Minibinder design against a Cardiobacteriaceae methylated-DNA--protein-cysteine methyltransferase

The binder covered a surface of the Cardiobacteriaceae methylated-DNA--protein-cysteine methyltransferase formed by one face of a helix, a largely hydrophobic loop and a turn bearing a tyrosine. All structures and binding outcomes described here were computed, and none came from an experiment.

Target sequence: MSIYTQTYTSPVGELLLGEYNYQLCLCDWHNRPKHNAFIKRLSERAQQSIINQDTLLLQHVRQQLEEYFTGKRHKFILPLRPIGTAFQQQVWQALRYIDYGKTSYYQQIAYNIERPNAIRAVANAIAANPLAIIIPCHRIIAKNGQLQGFAGGINTKEQLLNLEQQYCAS

Starting binder, 76 residues: MSEDEIREKAVKILKKIIELYDKGLFNKDNKELVKEAKEILEDVLLKYDKLIVGKNEYYFKVWIKASRIYDKLDAL

Co-folded model of the target and the binder:
Amino acid sequence: MSIYTQTYTSPVGELLLGEYNYQLCLCDWHNRPKHNAFIKRLSERAQQSIINQDTLLLQHVRQQLEEYFTGKRHKFILPLRPIGTAFQQQVWQALRYIDYGKTSYYQQIAYNIERPNAIRAVANAIAANPLAIIIPCHRIIAKNGQLQGFAGGINTKEQLLNLEQQYCAS
Amino acid sequence: MSEDEIREKAVKILKKIIELYDKGLFNKDNKELVKEAKEILEDVLLKYDKLIVGKNEYYFKVWIKASRIYDKLDAL
Repeated sequence: MSIYTQTYTSPVGELLLGEYNYQLCLCDWHNRPKHNAFIKRLSERAQQSIINQDTLLLQHVRQQLEEYFTGKRHKFILPLRPIGTAFQQQVWQALRYIDYGKTSYYQQIAYNIERPNAIRAVANAIAANPLAIIIPCHRIIAKNGQLQGFAGGINTKEQLLNLEQQYCAS
Repeated sequence: MSEDEIREKAVKILKKIIELYDKGLFNKDNKELVKEAKEILEDVLLKYDKLIVGKNEYYFKVWIKASRIYDKLDAL
């Protein structure tokens, strides 16, 4: 069994899509700092090699992403397998409850997973999100105005937030 | 209830909706049935995706067909 990958060229950056065991395990910016190390860690955690090969699932993922970028889709219905620690899984699941066109902040996520004193650990888990856009870490902004990083870059984060504001009222 | 029992119940729900779709029971004149089917699909597909899909190719194909039907119902 392998991780199958395909590149998706979006209006705001290139994404590498990855499937493991019929589930989406990767949707990540090619320009992520240390992208190769991130992909290698995914391969090691899954104990699987990476093969550049298209699949029925990855075709379905690209169709939903296309609909998202044209404003026609506000919610993804995809089989997800974000690979990570139990704590990372809690954080990533909490991110999925941030509605399209809405934002939240790190302390709120920490509060929602009943770990209010774990804000730095929450931030680290959000930065490790393997499923960009689909697990909406771009919807986390600073409550107090502090600059927040984003794996695809701050300009890409702004473009995603602006897209969602443009279509959330329609 | 065991994971296997939950999976089979969820798959049975998906297969029933697929059957009704294939019979043409979802259309603009049946908005309440369409609304109910969309709600059930969204709940089952999202809540049980990990349990259903990772089992094997058969279950994956049931899940993906149900997901595509959700998209068609949402477009009605």

The binder met the target through its second and third helices. Its L45, L46 and Y70 gathered around target I77, W63 lay along target I77, L78 and P79, and F60 touched target Y22, L56 and L57. Binder E42 and D71 formed salt bridges with target K75 and R73, respectively. Each variant was made from the best binder so far, called the baseline, and compared with it.

The first variant, D49I, F60R, W63F and R68M, was predicted to impair binding severely. In the third helix, R60 kept target Y22 but lost both leucines, while F63 left target I77 and L78 for Y22 and H60. In the second, I49 gave up the aspartate's hydrogen bond to the backbone of target L80. Putting a charge beside hydrophobic side chains may have hurt, though no change was isolated.

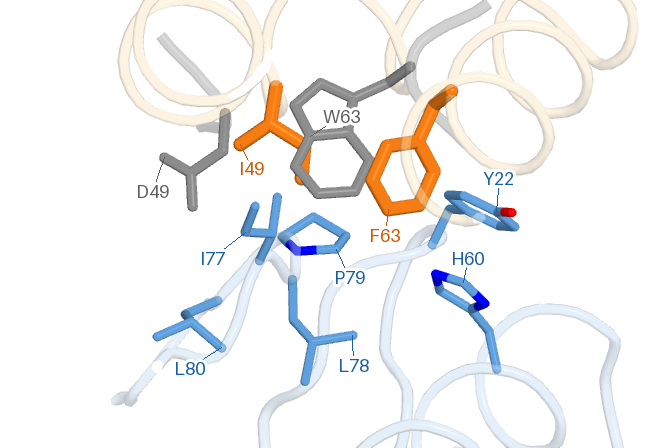
W63F and D49I near target Y22, H60 and I77 to L80, with old side chains gray, new ones orange and target residues blue. Only one of the repeated predictions is pictured each time, with dashes for its possible hydrogen bonds; the text counts only contacts that most of the models share.

F60L alone was predicted to improve binding and became the baseline. The leucine retained target Y22 and L57, and neighboring binder K61 took over the contact with target L56. A branched aliphatic side chain may have fitted this hydrophobic patch more comfortably than a rigid ring.

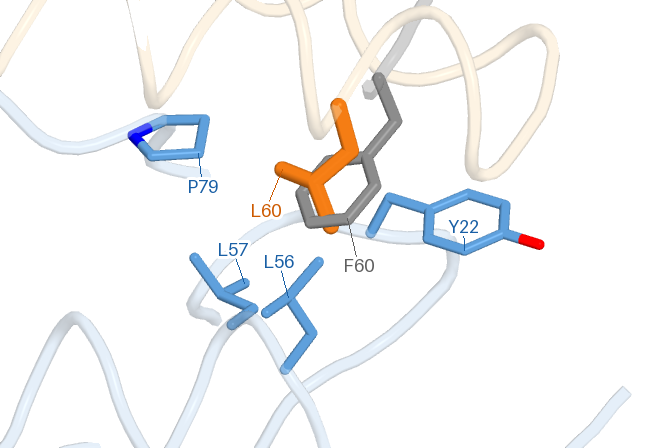
F60L beside target Y22, L56, L57 and P79.

Combining N56M, L60T, I64L and S67D greatly impaired predicted binding. The variant could not be placed reliably on the target, so its contacts were unknown. The changes altered binder residues that had covered target Y22, L56 and L57 and hydrogen-bonded to target H60, possibly weakening several neighboring interactions at once.

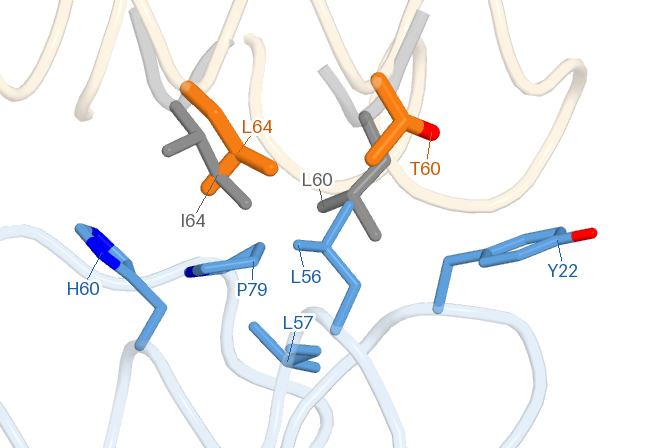
I64L and L60T laid onto the baseline pose, near target Y22, L56, L57 and H60.

D49E, I64T, S67Q and D71A together were also predicted to impair binding sharply. The binder adopted a different pose, with E49 pairing with target R96 and Q67 bonding to the backbone of target L78. Binder T64 no longer covered target L56 and H60, and A71 could not keep the salt bridge to target R73. The rearrangement obscured the individual effects.

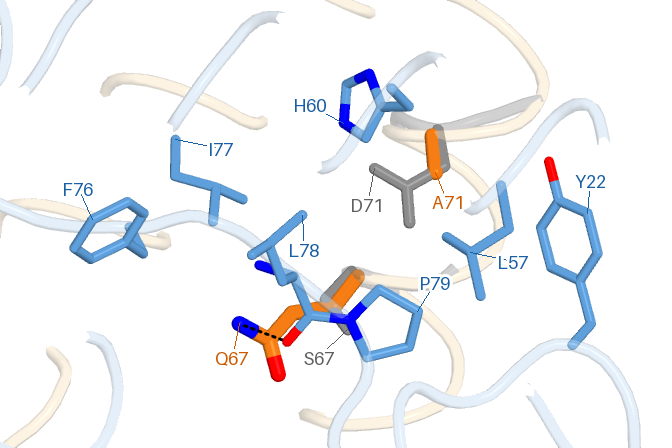
S67Q and D71A near target Y22, H60, L78 and P79, with the old binder laid onto the new pose.

The single change I64V was predicted to impair binding. In the third helix, isoleucine had spanned target L56 and H60, whereas valine, one carbon smaller, reached only H60. That extra reach appeared to matter.

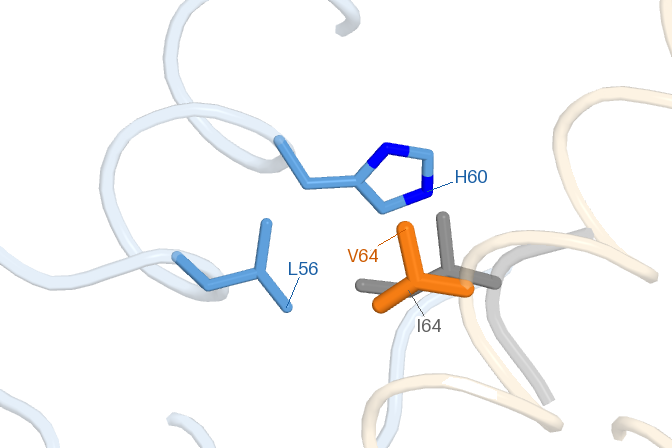
I64V beside target L56 and H60.

With G54E, E57D, K61H and R68S, predicted binding was strongly impaired. Binder D57 added a hydrogen bond to target Y22, H61 stayed against target L56, and positions 54 and 68 remained marginal. Binder L60 lost touch with target L57, but the contacts otherwise offered little explanation for so large a decline.

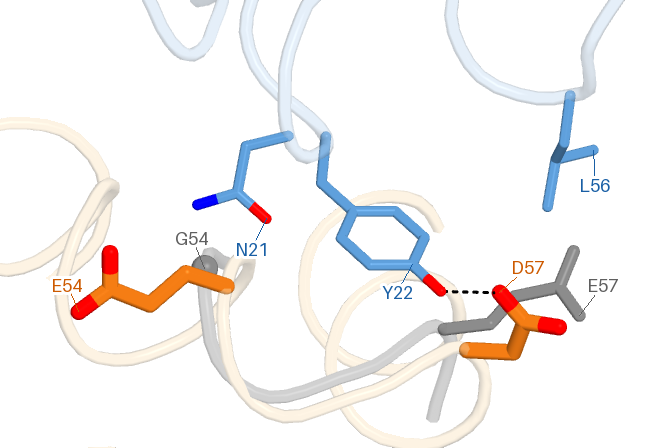
E57D and G54E near target N21, Y22 and L56.

A variant carrying L45F, L46V, L60F and D71E was predicted to impair binding greatly. Binder F45 still met target I77 and E71 still paired with target R73, but the shorter V46 no longer reached I77. Binder V53 also lost target Y22. Thinner cover of the loop may have compounded the return to the less favored phenylalanine at binder position 60.

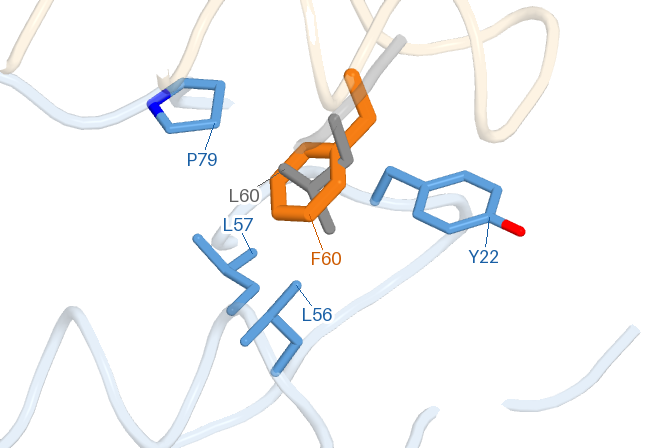
L60F among target Y22, L56, L57 and P79.

G54S with R68K was predicted to improve binding, and both changes entered the baseline. In the third helix, K68 rested against target H60, which arginine had only grazed. At the end of the second, S54 made as little contact with target N21 and Y22 as glycine had. The lysine's closer fit was a plausible cause, although a contribution from serine could not be excluded.

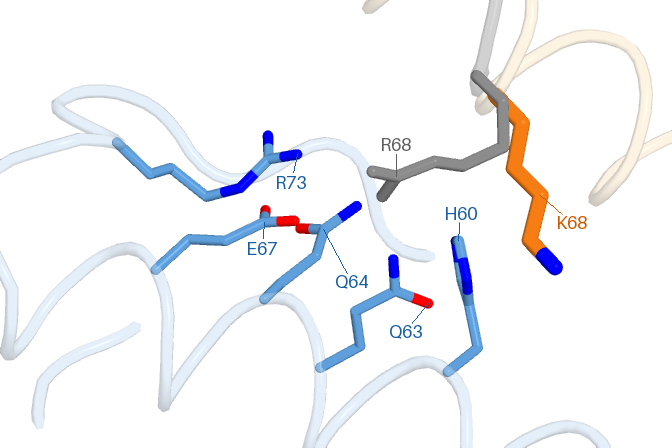
R68K near target H60, Q63, Q64, E67 and R73.

W63I on its own severely impaired predicted binding. The tryptophan had stretched across target I77, L78 and P79, while isoleucine only brushed P79. Binder L46 also lost target I77, and D49 lost its bond to target L80. A broad aromatic face seemed important for seating the binder against this loop.

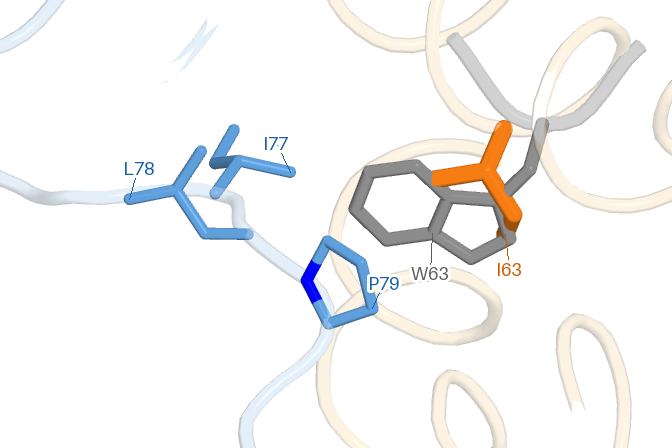
W63I beside target I77, L78 and P79.

E39D and L51Y left predicted binding about the same and were not kept. Neither of these second-helix positions made a consistent target contact before or after, which probably explained their tolerance.

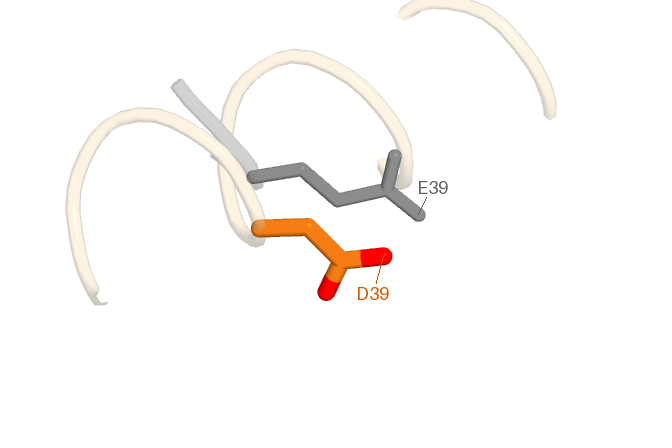
E39D, with no target residue near enough to draw.

L60E was predicted to impair binding sharply. The glutamate still touched target Y22, but lost target L57 and lay near target E19. Repulsion between the acids, along with the cost of drawing a carboxylate out of water onto a hydrophobic patch, was the likely reason.

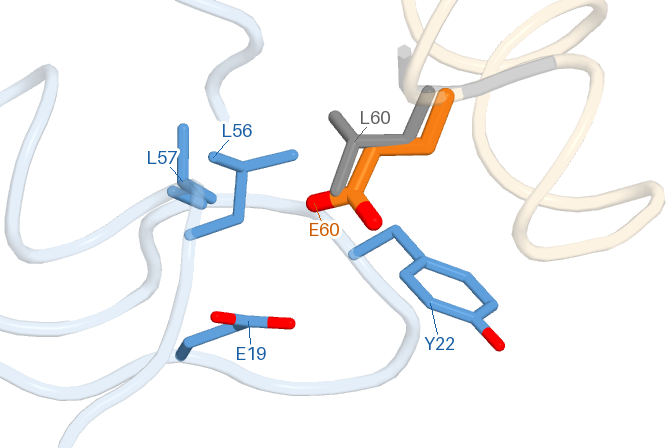
L60E near target E19, Y22, L56 and L57.

Y21H, L25K, D49G and W63Y together were predicted to improve binding and were all carried forward. Binder Y63 preserved the tryptophan's contacts with target I77, L78 and P79 and added a hydrogen bond to the L78 backbone. Binder G49 lost the bond to target L80, but K50 gained a backbone hydrogen bond to target Q23 and L60 reached target L56. Binder positions 21 and 25 had no steady contact with the target. Tyrosine's ring and hydroxyl may have suited a hydrophobic loop with accessible backbone, though its share of the gain was not isolated.

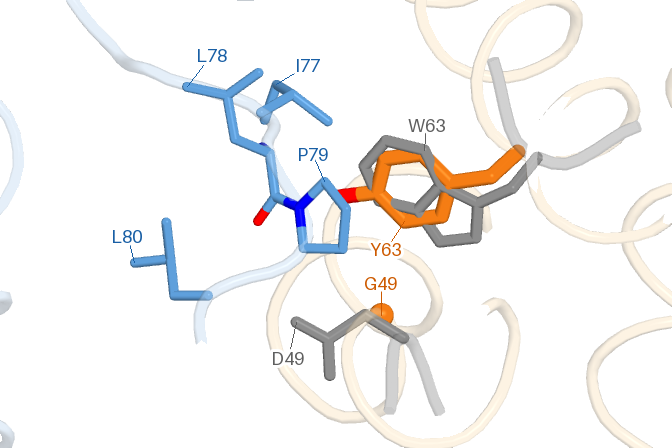
W63Y and D49G along target I77, L78, P79 and L80.

Pairing I64M with S67A impaired predicted binding. Binder M64 kept target H60 but lost L56, as valine had. Binder A67 touched target I77 but lacked the hydroxyl that had bonded to target H60. Either loss could have contributed.

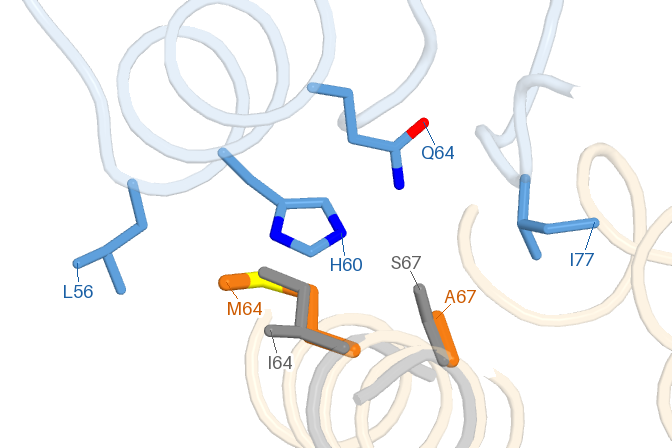
I64M and S67A near target L56, H60, Q64 and I77.

L46I, L60E, Y63D and I64K were predicted to impair binding drastically, and no dependable bound arrangement emerged. Three residues that had covered the target's tyrosine, helix and loop became charged, which probably removed much of the binder's hydrophobic contact surface.

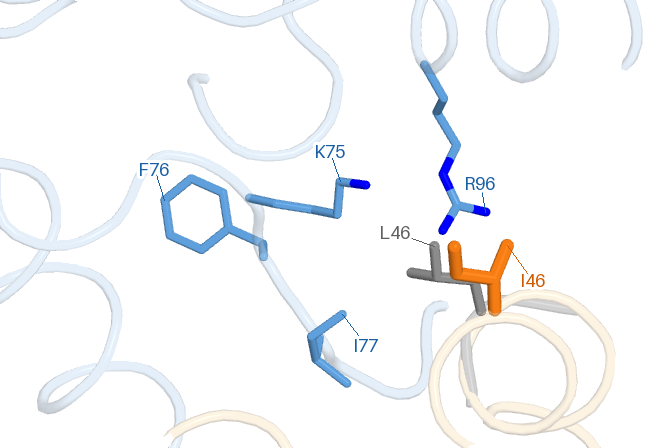
L46I laid onto the baseline pose, near target K75, F76, I77 and R96.

A large impairment of binding was predicted for L46Q with L60A. Binder Q46 exchanged contact with target I77 for a hydrogen bond to the backbone of target F76. Binder A60 retained target Y22 but fell short of L56 and L57. The new bond apparently did not make up for the lost hydrophobic contact.

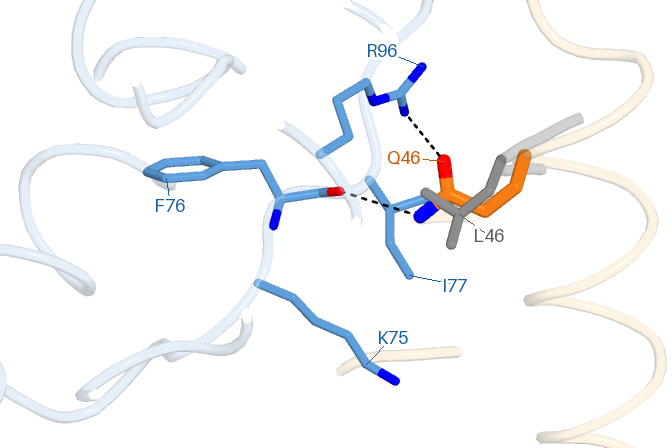
L46Q beside target K75, F76, I77 and R96.

N56D and S67T left predicted binding essentially unchanged, so the baseline stood. Binder T67 preserved the hydrogen bond to target H60 and added contact with target I77, while loop residue D56, like the asparagine, only skimmed target Y22. Either small hydroxyl side chain seemed to serve at binder position 67.

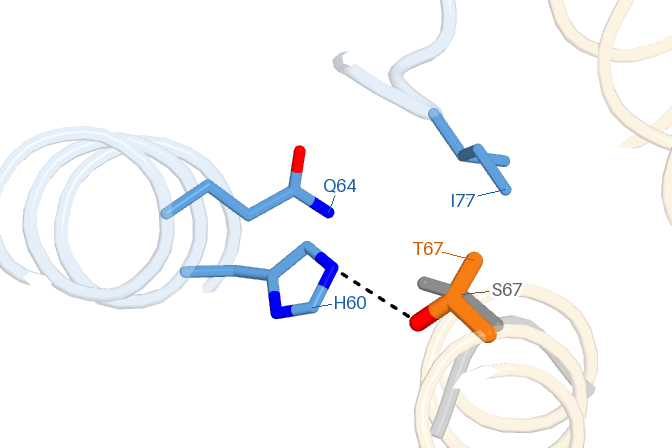
S67T near target H60, Q64 and I77.

The best design overall carried Y21H, L25K, D49G, G54S, F60L, W63Y and R68K. It was predicted to bind far better than the start, and its interface was modelled with confidence.

Final binder: MSEDEIREKAVKILKKIIELHDKGKFNKDNKELVKEAKEILEDVLLKYGKLIVSKNEYYLKVYIKASKIYDKLDAL

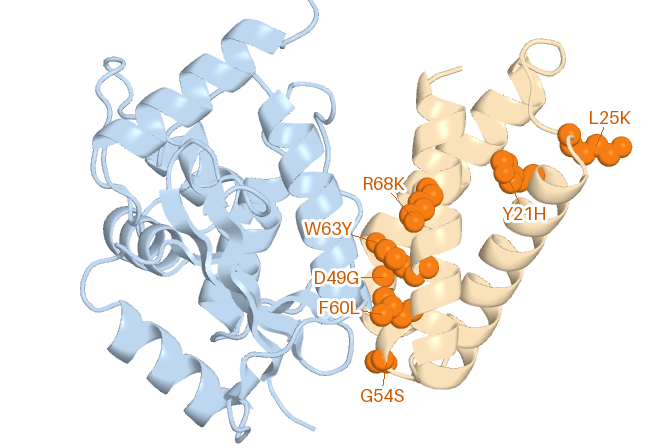
The final complex, with the target pale blue, the binder pale orange and side chains that differ from the start as orange spheres.

The predictions favored a binder with a large aromatic at position 63 along target I77 to P79, where the best design's tyrosine also bonded to the backbone. They favored leucine at binder position 60 against target Y22, L56 and L57, and isoleucine at 64 spanning target L56 and H60. Evidence from combined changes also supported binder L46 against target I77, and a small hydroxyl side chain at 67 and lysine at 68 beside target H60. Binder L45, V53 and Y70 supplied further hydrophobic contact, flanked by the salt bridges of E42 and D71. The predictions argued against charge at binder position 60, notably an acid near target E19, against shortening the hydrophobic side chain at 64, and against losing the ring at 63.